# Shaping a minibinder for 6-pyruvoyltetrahydropterin synthase

An exposed patch of greasy side chains poses a chemical problem: it offers little to hydrogen-bond with, and charged groups lie close by. The site considered here on 6-pyruvoyltetrahydropterin synthase is such a patch, formed by a short helix and an adjoining loop. Every structure and outcome below comes from computer prediction, and none of the binding has been measured.

Target sequence: MSMSGGTSLNHGPVNNNDQKRVEAARRRVVYVSRAESFSACHRLHSPCLSDDVNKVLFGKCNNPNGHGHNYRVEIILKGEVDPVTGMVMNLTDLKQYMKKAIMDLLDHKNIDKDVPYFQDIVSTAENIAVFIWEQIRKQLPNPDLLYEVKLHETGNNVVFYRGDWSN

Starting binder, 84 residues: SEEYEEVSRRVTALVDGFRRRHPDLTISLYILEEKPSVVVIILPKGARPSKPSAFLYNYAKENIDSVVEKVRRAIEEFIRRVNQ

Folding the sequences together gives this model.
Amino acid sequence: MSMSGGTSLNHGPVNNNDQKRVEAARRRVVYVSRAESFSACHRLHSPCLSDDVNKVLFGKCNNPNGHGHNYRVEIILKGEVDPVTGMVMNLTDLKQYMKKAIMDLLDHKNIDKDVPYFQDIVSTAENIAVFIWEQIRKQLPNPDLLYEVKLHETGNNVVFYRGDWSN
Amino acid sequence: SEEYEEVSRRVTALVDGFRRRHPDLTISLYILEEKPSVVVIILPKGARPSKPSAFLYNYAKENIDSVVEKVRRAIEEFIRRVNQ
Repeated sequence: MSMSGGTSLNHGPVNNNDQKRVEAARRRVVYVSRAESFSACHRLHSPCLSDDVNKVLFGKCNNPNGHGHNYRVEIILKGEVDPVTGMVMNLTDLKQYMKKAIMDLLDHKNIDKDVPYFQDIVSTAENIAVFIWEQIRKQLPNPDLLYEVKLHETGNNVVFYRGDWSN
Repeated sequence: SEEYEEVSRRVTALVDGFRRRHPDLTISLYILEEKPSVVVIILPKGARPSKPSAFLYNYAKENIDSVVEKVRRAIEEFIRRVNQ
């Protein structure tokens, strides 16, 4: 029962236990990023368009011999900090997931010729970012931790993908 | 260039009109200055992209009035065929 109308606070043992339970239930959410660089070549060419349209639309990027980029990819996770380990994800494990999902598939490859996904999908930076999103989700034990794939095609060209679909 | 600015203004306004009247279509427009071209690509929304209707015009070789009219006719013909 409340104290005799005084200003004393109800700091009984129930209130202390409730605060400990609330504090134990709340966790900080952080973003963790890991980056890799890979080298690949490609040609921007749509099999759905005529050769004339492809040449005009993609310009120099349509050269049938292809061209290359040194890509930088960042995988951003969003998750709770584990109260025992202090981690969202073990970064050594994330390195291995990125090796399987990104490096083994794309590094030193011709994206259009060596990667089946790109046989009928134009290998734009946008589509490469989506591909990486799909591949990394398959490797992550907790795929819902994946917040964003950020892909730098050049120093000036960057694509972000967060798993969104059009309406 | 003055040609690029004029063709861009006129073709964009034309295509935006069609986009408003036909929300069931995806109309992609690319206007290129260096290879002075207009590219228009038309698909129904949700259609497979295997055979889009794509049109290419060089506005330096053709006059701008001709390119604008050809774009209009190409979109109108596509709409007629889709509605049949």

The target's helix presents D52, V53, V56 and L57, and its loop presents C48 and L49. At the start, binder Y30 and L32 on strand 1 rest on target L57 and V56, respectively. Binder I41 on strand 2 meets target L49, binder P52 in a loop meets target C48, and binder L56 on strand 3 lies against target D52 and V56.

All mutations are in the binder. Each variant is made from, and compared with, the baseline, meaning the best design so far.

## P to D at position 49

What does an acid do in place of this loop proline?

Prediction: Affinity is about the same, and the baseline stays. Binder P49 only grazes target C48, and the aspartate makes no lasting contact, so there seems little to lose here.

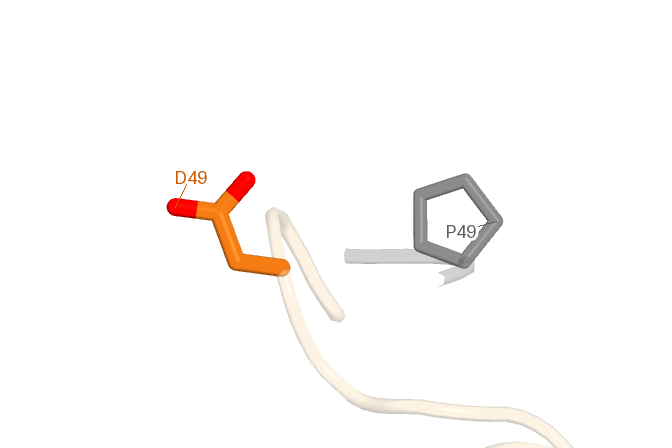
P to D at position 49, with the old side chain gray and the new orange; no target residue, otherwise blue, is near enough to draw. The close-ups each come from a single predicted structure, whose polar contacts are dashed; the discussion ignores those that don't recur across predictions.

## L to F at position 32, V to I at position 39

How do larger hydrophobic side chains on strands 1 and 2 fare?

Prediction: Affinity is higher, and this variant becomes the baseline. Binder F32 keeps the leucine's contact with target V56 and also reaches L57. Binder V39 only brushes target V53 and V56, whereas I39 packs against both and against L57. The added bulk probably covers the greasy helix more fully, though neither mutation can be credited alone.

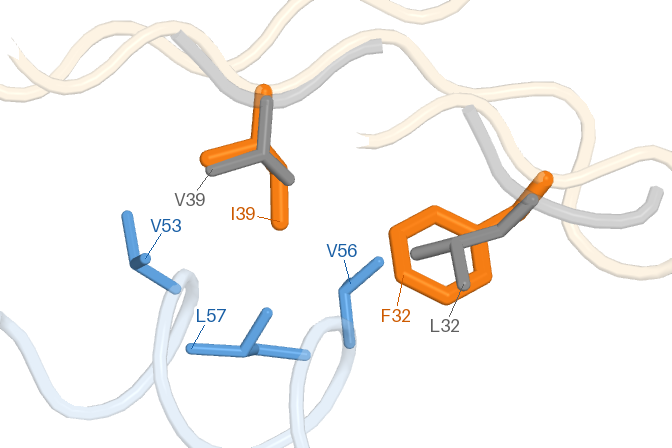
L to F at position 32 and V to I at position 39, with target V53, V56 and L57.

## F to H at position 32, L to Q at position 56

What follows when strands 1 and 3 each take a polar residue?

Prediction: Affinity is much lower, and the model cannot place the binder reliably. In the baseline, binder F32 covers target V56 and L57, while binder L56 covers target D52, V53 and V56. Polar groups probably give up water here without finding enough hydrogen-bond partners in return.

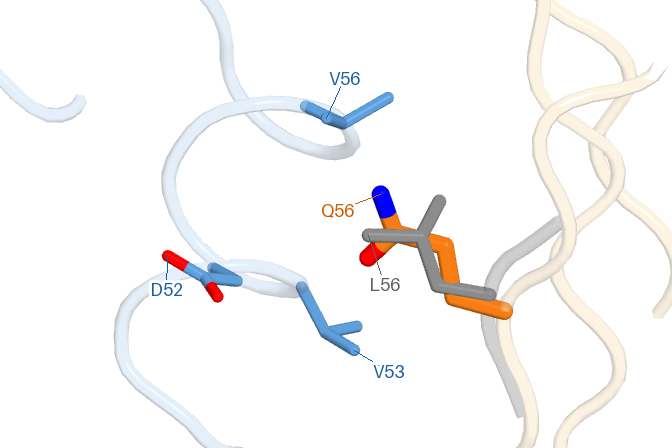
L to Q at position 56, with target D52, V53 and V56.

## Y to E at position 30, I to V at position 39

How does an acid on strand 1 combine with a smaller side chain on strand 2?

Prediction: This pair gives far lower affinity. Binder E30 only skims target L57, where the tyrosine packs, and binder V39 holds target V56 but loses V53 and L57. A new contact between binder A54 and target V53 apparently cannot make up for the thinner cover.

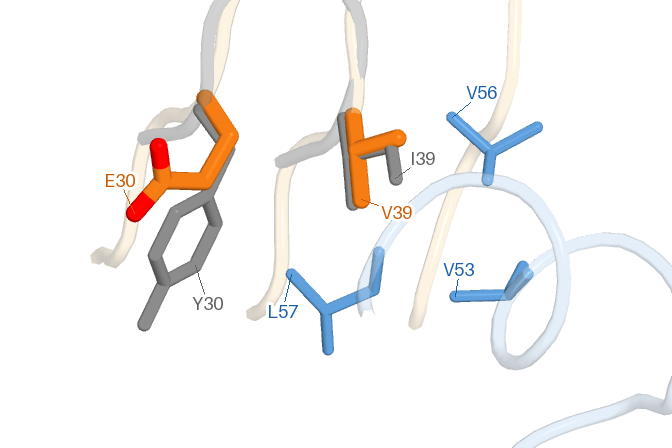
Y to E at position 30 and I to V at position 39, with target V53, V56 and L57.

## Y to F at position 30, I to Q at position 41, L to Q at position 56

What if strand 1 loses a hydroxyl while strands 2 and 3 gain amides?

Prediction: Affinity is far lower, with no dependable binding arrangement. Phenylalanine keeps the ring that meets target L57, so suspicion falls on the glutamines, which replace hydrophobic partners of target L49 and the helix. The effects cannot be separated.

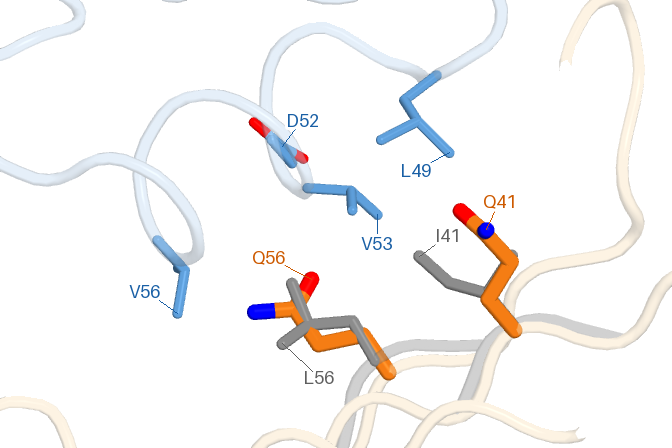
I to Q at position 41 and L to Q at position 56, with target L49, D52, V53 and V56.

## S to D at position 37, I to M at position 39, L to F at position 56

What happens with an acid and a methionine on strand 2 and a ring on strand 3?

Prediction: Much lower affinity results, and the binder's placement is uncertain. In the baseline, binder S37 grazes target V56, while binder I39 and L56 pack on the helix. Methionine and phenylalanine remain hydrophobic, so their shapes may fit poorly, or the new charge may be to blame.

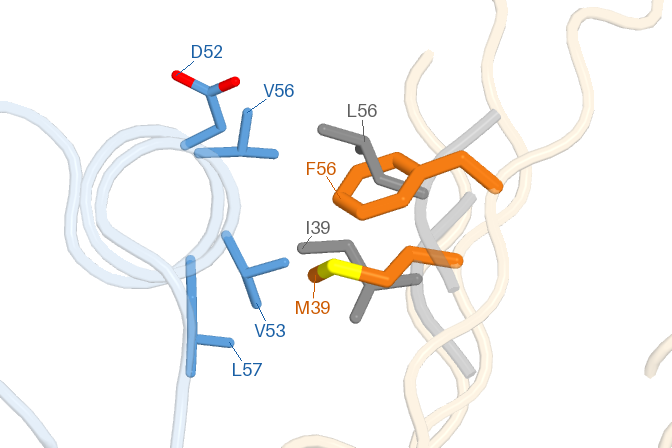
I to M at position 39 and L to F at position 56, with target D52, V53, V56 and L57.

## Y to V at position 30

How does a small branched residue compare with tyrosine on strand 1?

Prediction: Affinity is lower. Binder V30 still packs against target L57, so the contacts alone do not explain the drop. A broad ring may shield the leucine better.

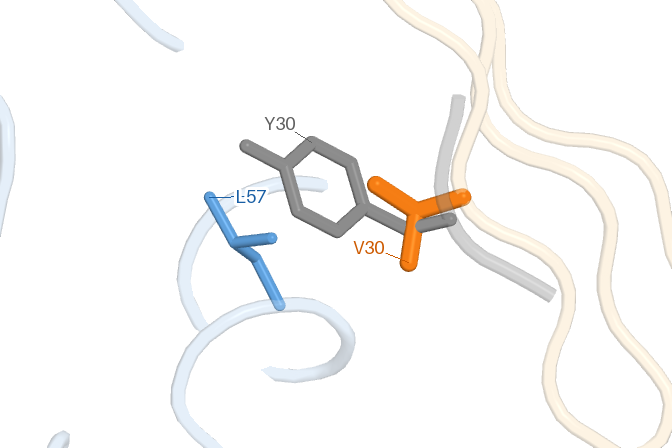
Y to V at position 30, with target L57.

## Y to R at position 30, P to L at position 49, L to F at position 56

What comes of arginine on strand 1, leucine in the loop and phenylalanine on strand 3?

Prediction: Affinity is much lower, and no trustworthy complex emerges. Binder P49 has only a glancing contact with target C48 to lose. Likelier causes are the charge replacing the ring beside target L57, or a rigid ring crowding target D52, V53 and V56.

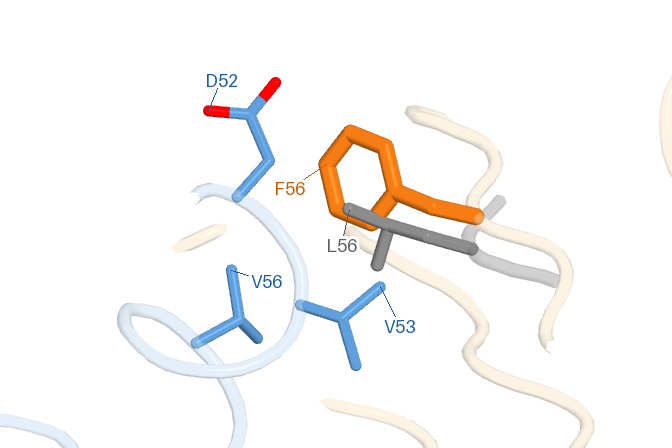
L to F at position 56, with target D52, V53 and V56.

## Y to P at position 30, P to E at position 49

What is the effect of adding proline to strand 1 and replacing one in the loop?

Prediction: The variant has far lower affinity. Binder P30 still meets target L57, while binder E49 loses the faint touch on target C48. An acid at 49 is tolerated earlier, which points toward P30: proline lacks both the aromatic ring and the backbone NH used in strand pairing.

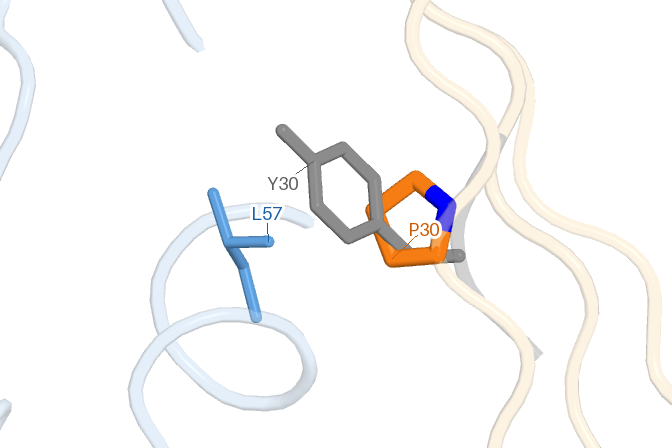
Y to P at position 30, with target L57.

## I to L at position 39

What does moving a methyl branch do on strand 2?

Prediction: It gives lower affinity. Binder L39 keeps target V53 and L57 but loses V56. Since the two side chains are isomers, isoleucine's advantage probably lies in its shape, and perhaps its greater preference for strands.

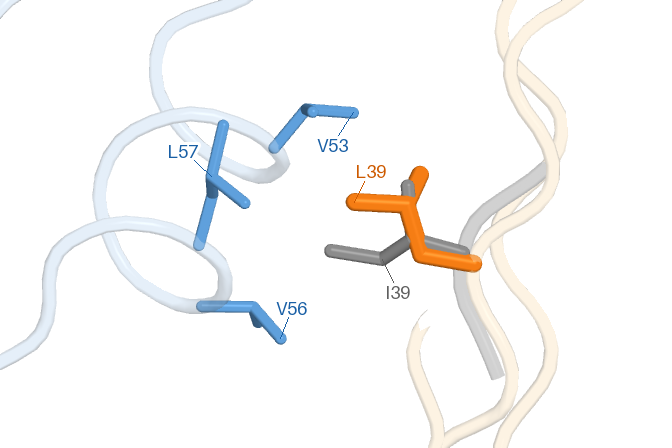
I to L at position 39, with target V53, V56 and L57.

## F to Y at position 32, K to N at position 35, P to N at position 52

How do a hydroxyl on strand 1 and two loop asparagines fare?

Prediction: Affinity is essentially unchanged, so the baseline stays. Binder Y32 keeps target V56 but loses L57, and position 35 shifts its light touch from target K55 to V56. Binder N52 loses the proline's packing on target C48, while binder K51 gains target L49. Gains and losses may cancel.

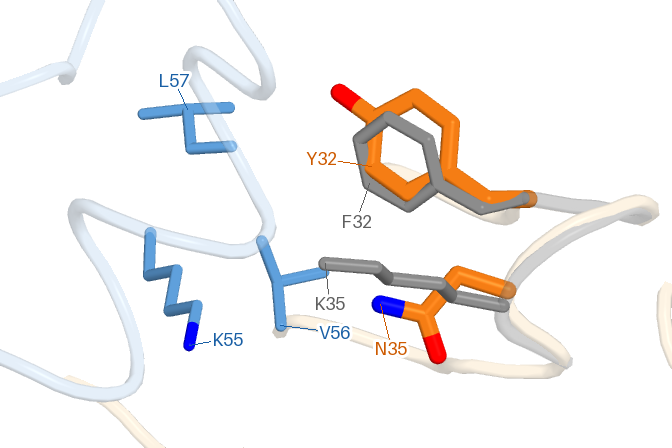
F to Y at position 32 and K to N at position 35, with target K55, V56 and L57.

## K to T at position 35

What does a short, neutral residue do in place of this loop lysine?

Prediction: Affinity is higher, making this the new baseline. Binder K35 grazes target K55, whereas T35 grazes target V56. Such light contacts explain little, but removing a positive charge near another may help, and threonine's methyl suits a valine neighbor.

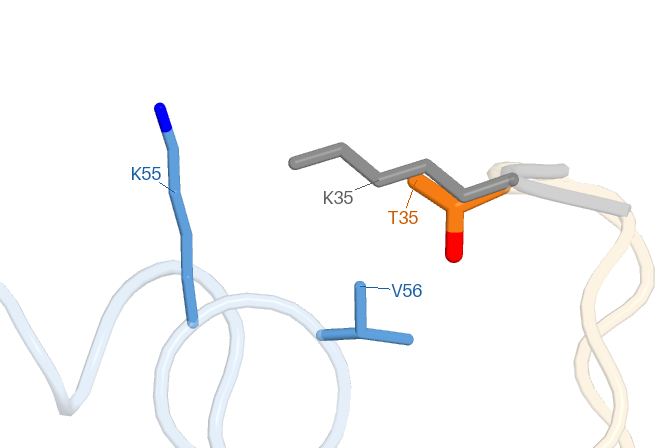
K to T at position 35, with target K55 and V56.

## K to D at position 51, P to N at position 52, V to I at position 82

What follows from two loop mutations and one in helix 2?

Prediction: Affinity is higher, and all three mutations join the baseline. Binder N52 trades the proline's packing on target C48 for a hydrogen bond to that residue's backbone. Binder T35 now packs on target V56, and binder L56 settles against target V53. Positions 51 and 82 make no steady target contact before or after. The hydrogen bond may contribute, but it is absent from the earlier N52 variant and seems to depend on its surroundings.

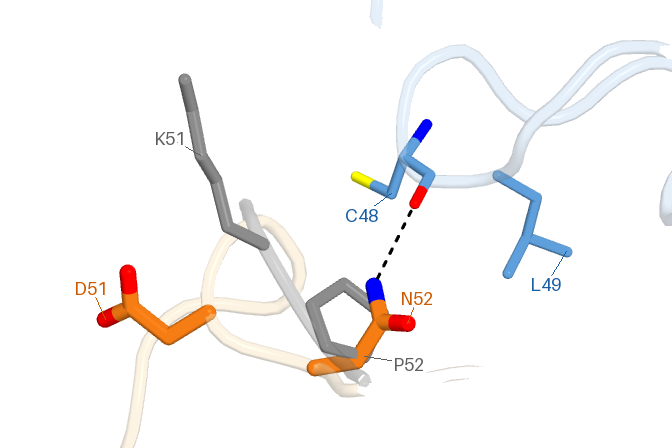
K to D at position 51 and P to N at position 52, with target C48 and L49.

## F to L at position 32, I to P at position 39, L to P at position 56

What happens with leucine on strand 1 and prolines on strands 2 and 3?

Prediction: Affinity is far lower, and the model finds no convincing placement. All three replaced residues pack on target V56 and its helix neighbors. Leucine at 32 is compatible with the starting complex, so the prolines, which can disrupt a sheet, are the stronger suspects.

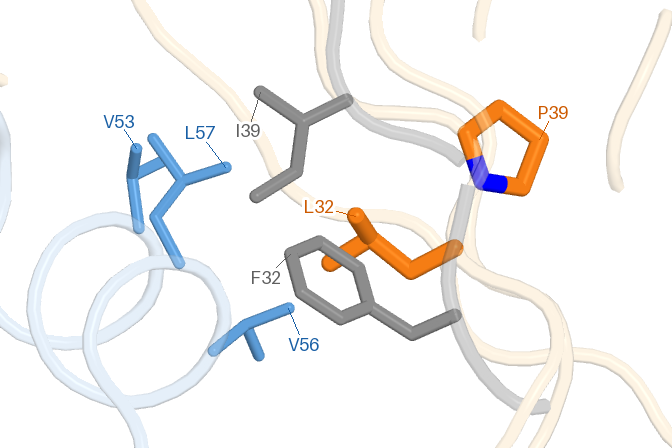
F to L at position 32 and I to P at position 39, with target V53, V56 and L57.

## Y to E at position 30

How does glutamate on strand 1 fare by itself?

Prediction: Affinity is lower, and the baseline stands. Binder E30 still packs on target L57, but binder L56 loses target V53. A flexible, charged side chain is probably a poorer cover for leucine than a ring.

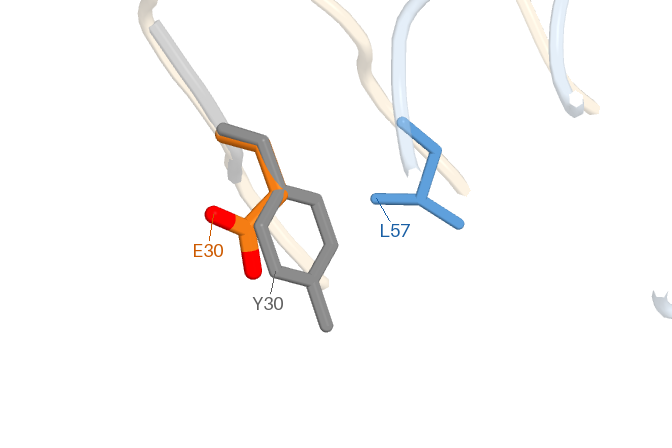
Y to E at position 30, with target L57.

## What this target wants from a binder

The best design carries F32, T35, I39, D51, N52 and I82. Its predicted affinity is much higher than the starting binder's, and its interface is modelled with confidence.

Final binder: SEEYEEVSRRVTALVDGFRRRHPDLTISLYIFEETPSVIVIILPKGARPSDNSAFLYNYAKENIDSVVEKVRRAIEEFIRRINQ

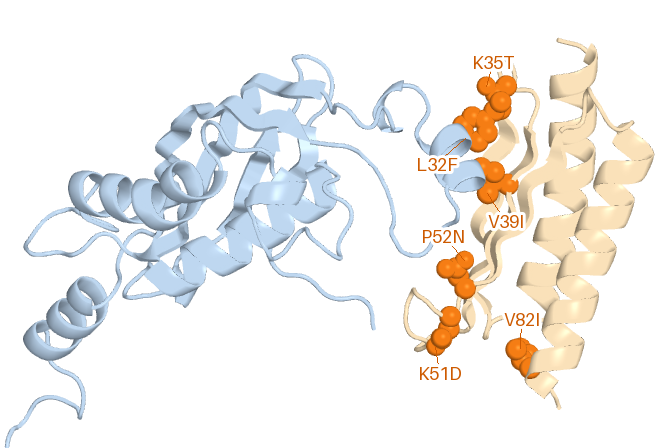
The final complex, with the target pale blue, the binder pale orange and the side chains that differ from the start as orange spheres.

The predictions favor a closely fitted hydrophobic face against the target's helix. Binder position 30 does best with tyrosine over target L57, outperforming valine and glutamate. Position 39 prefers isoleucine to leucine, spanning target V53, V56 and L57, with an aromatic ring at 32 alongside it. Binder I41 covers target L49, and binder L56 covers target D52, V53 and V56. Every variant replacing either has much lower predicted affinity, though always with other mutations present.

At the edges, the predictions favor threonine over lysine at binder position 35. Asparagine at binder position 52 can bond to the backbone of target C48, but its benefit is not separated from that of D51 and I82. Binder position 49 tolerates aspartate.

The predictions argue against prolines in the contacting strands, charged or strongly polar groups facing the greasy patch, and treating one hydrophobic side chain as interchangeable with another.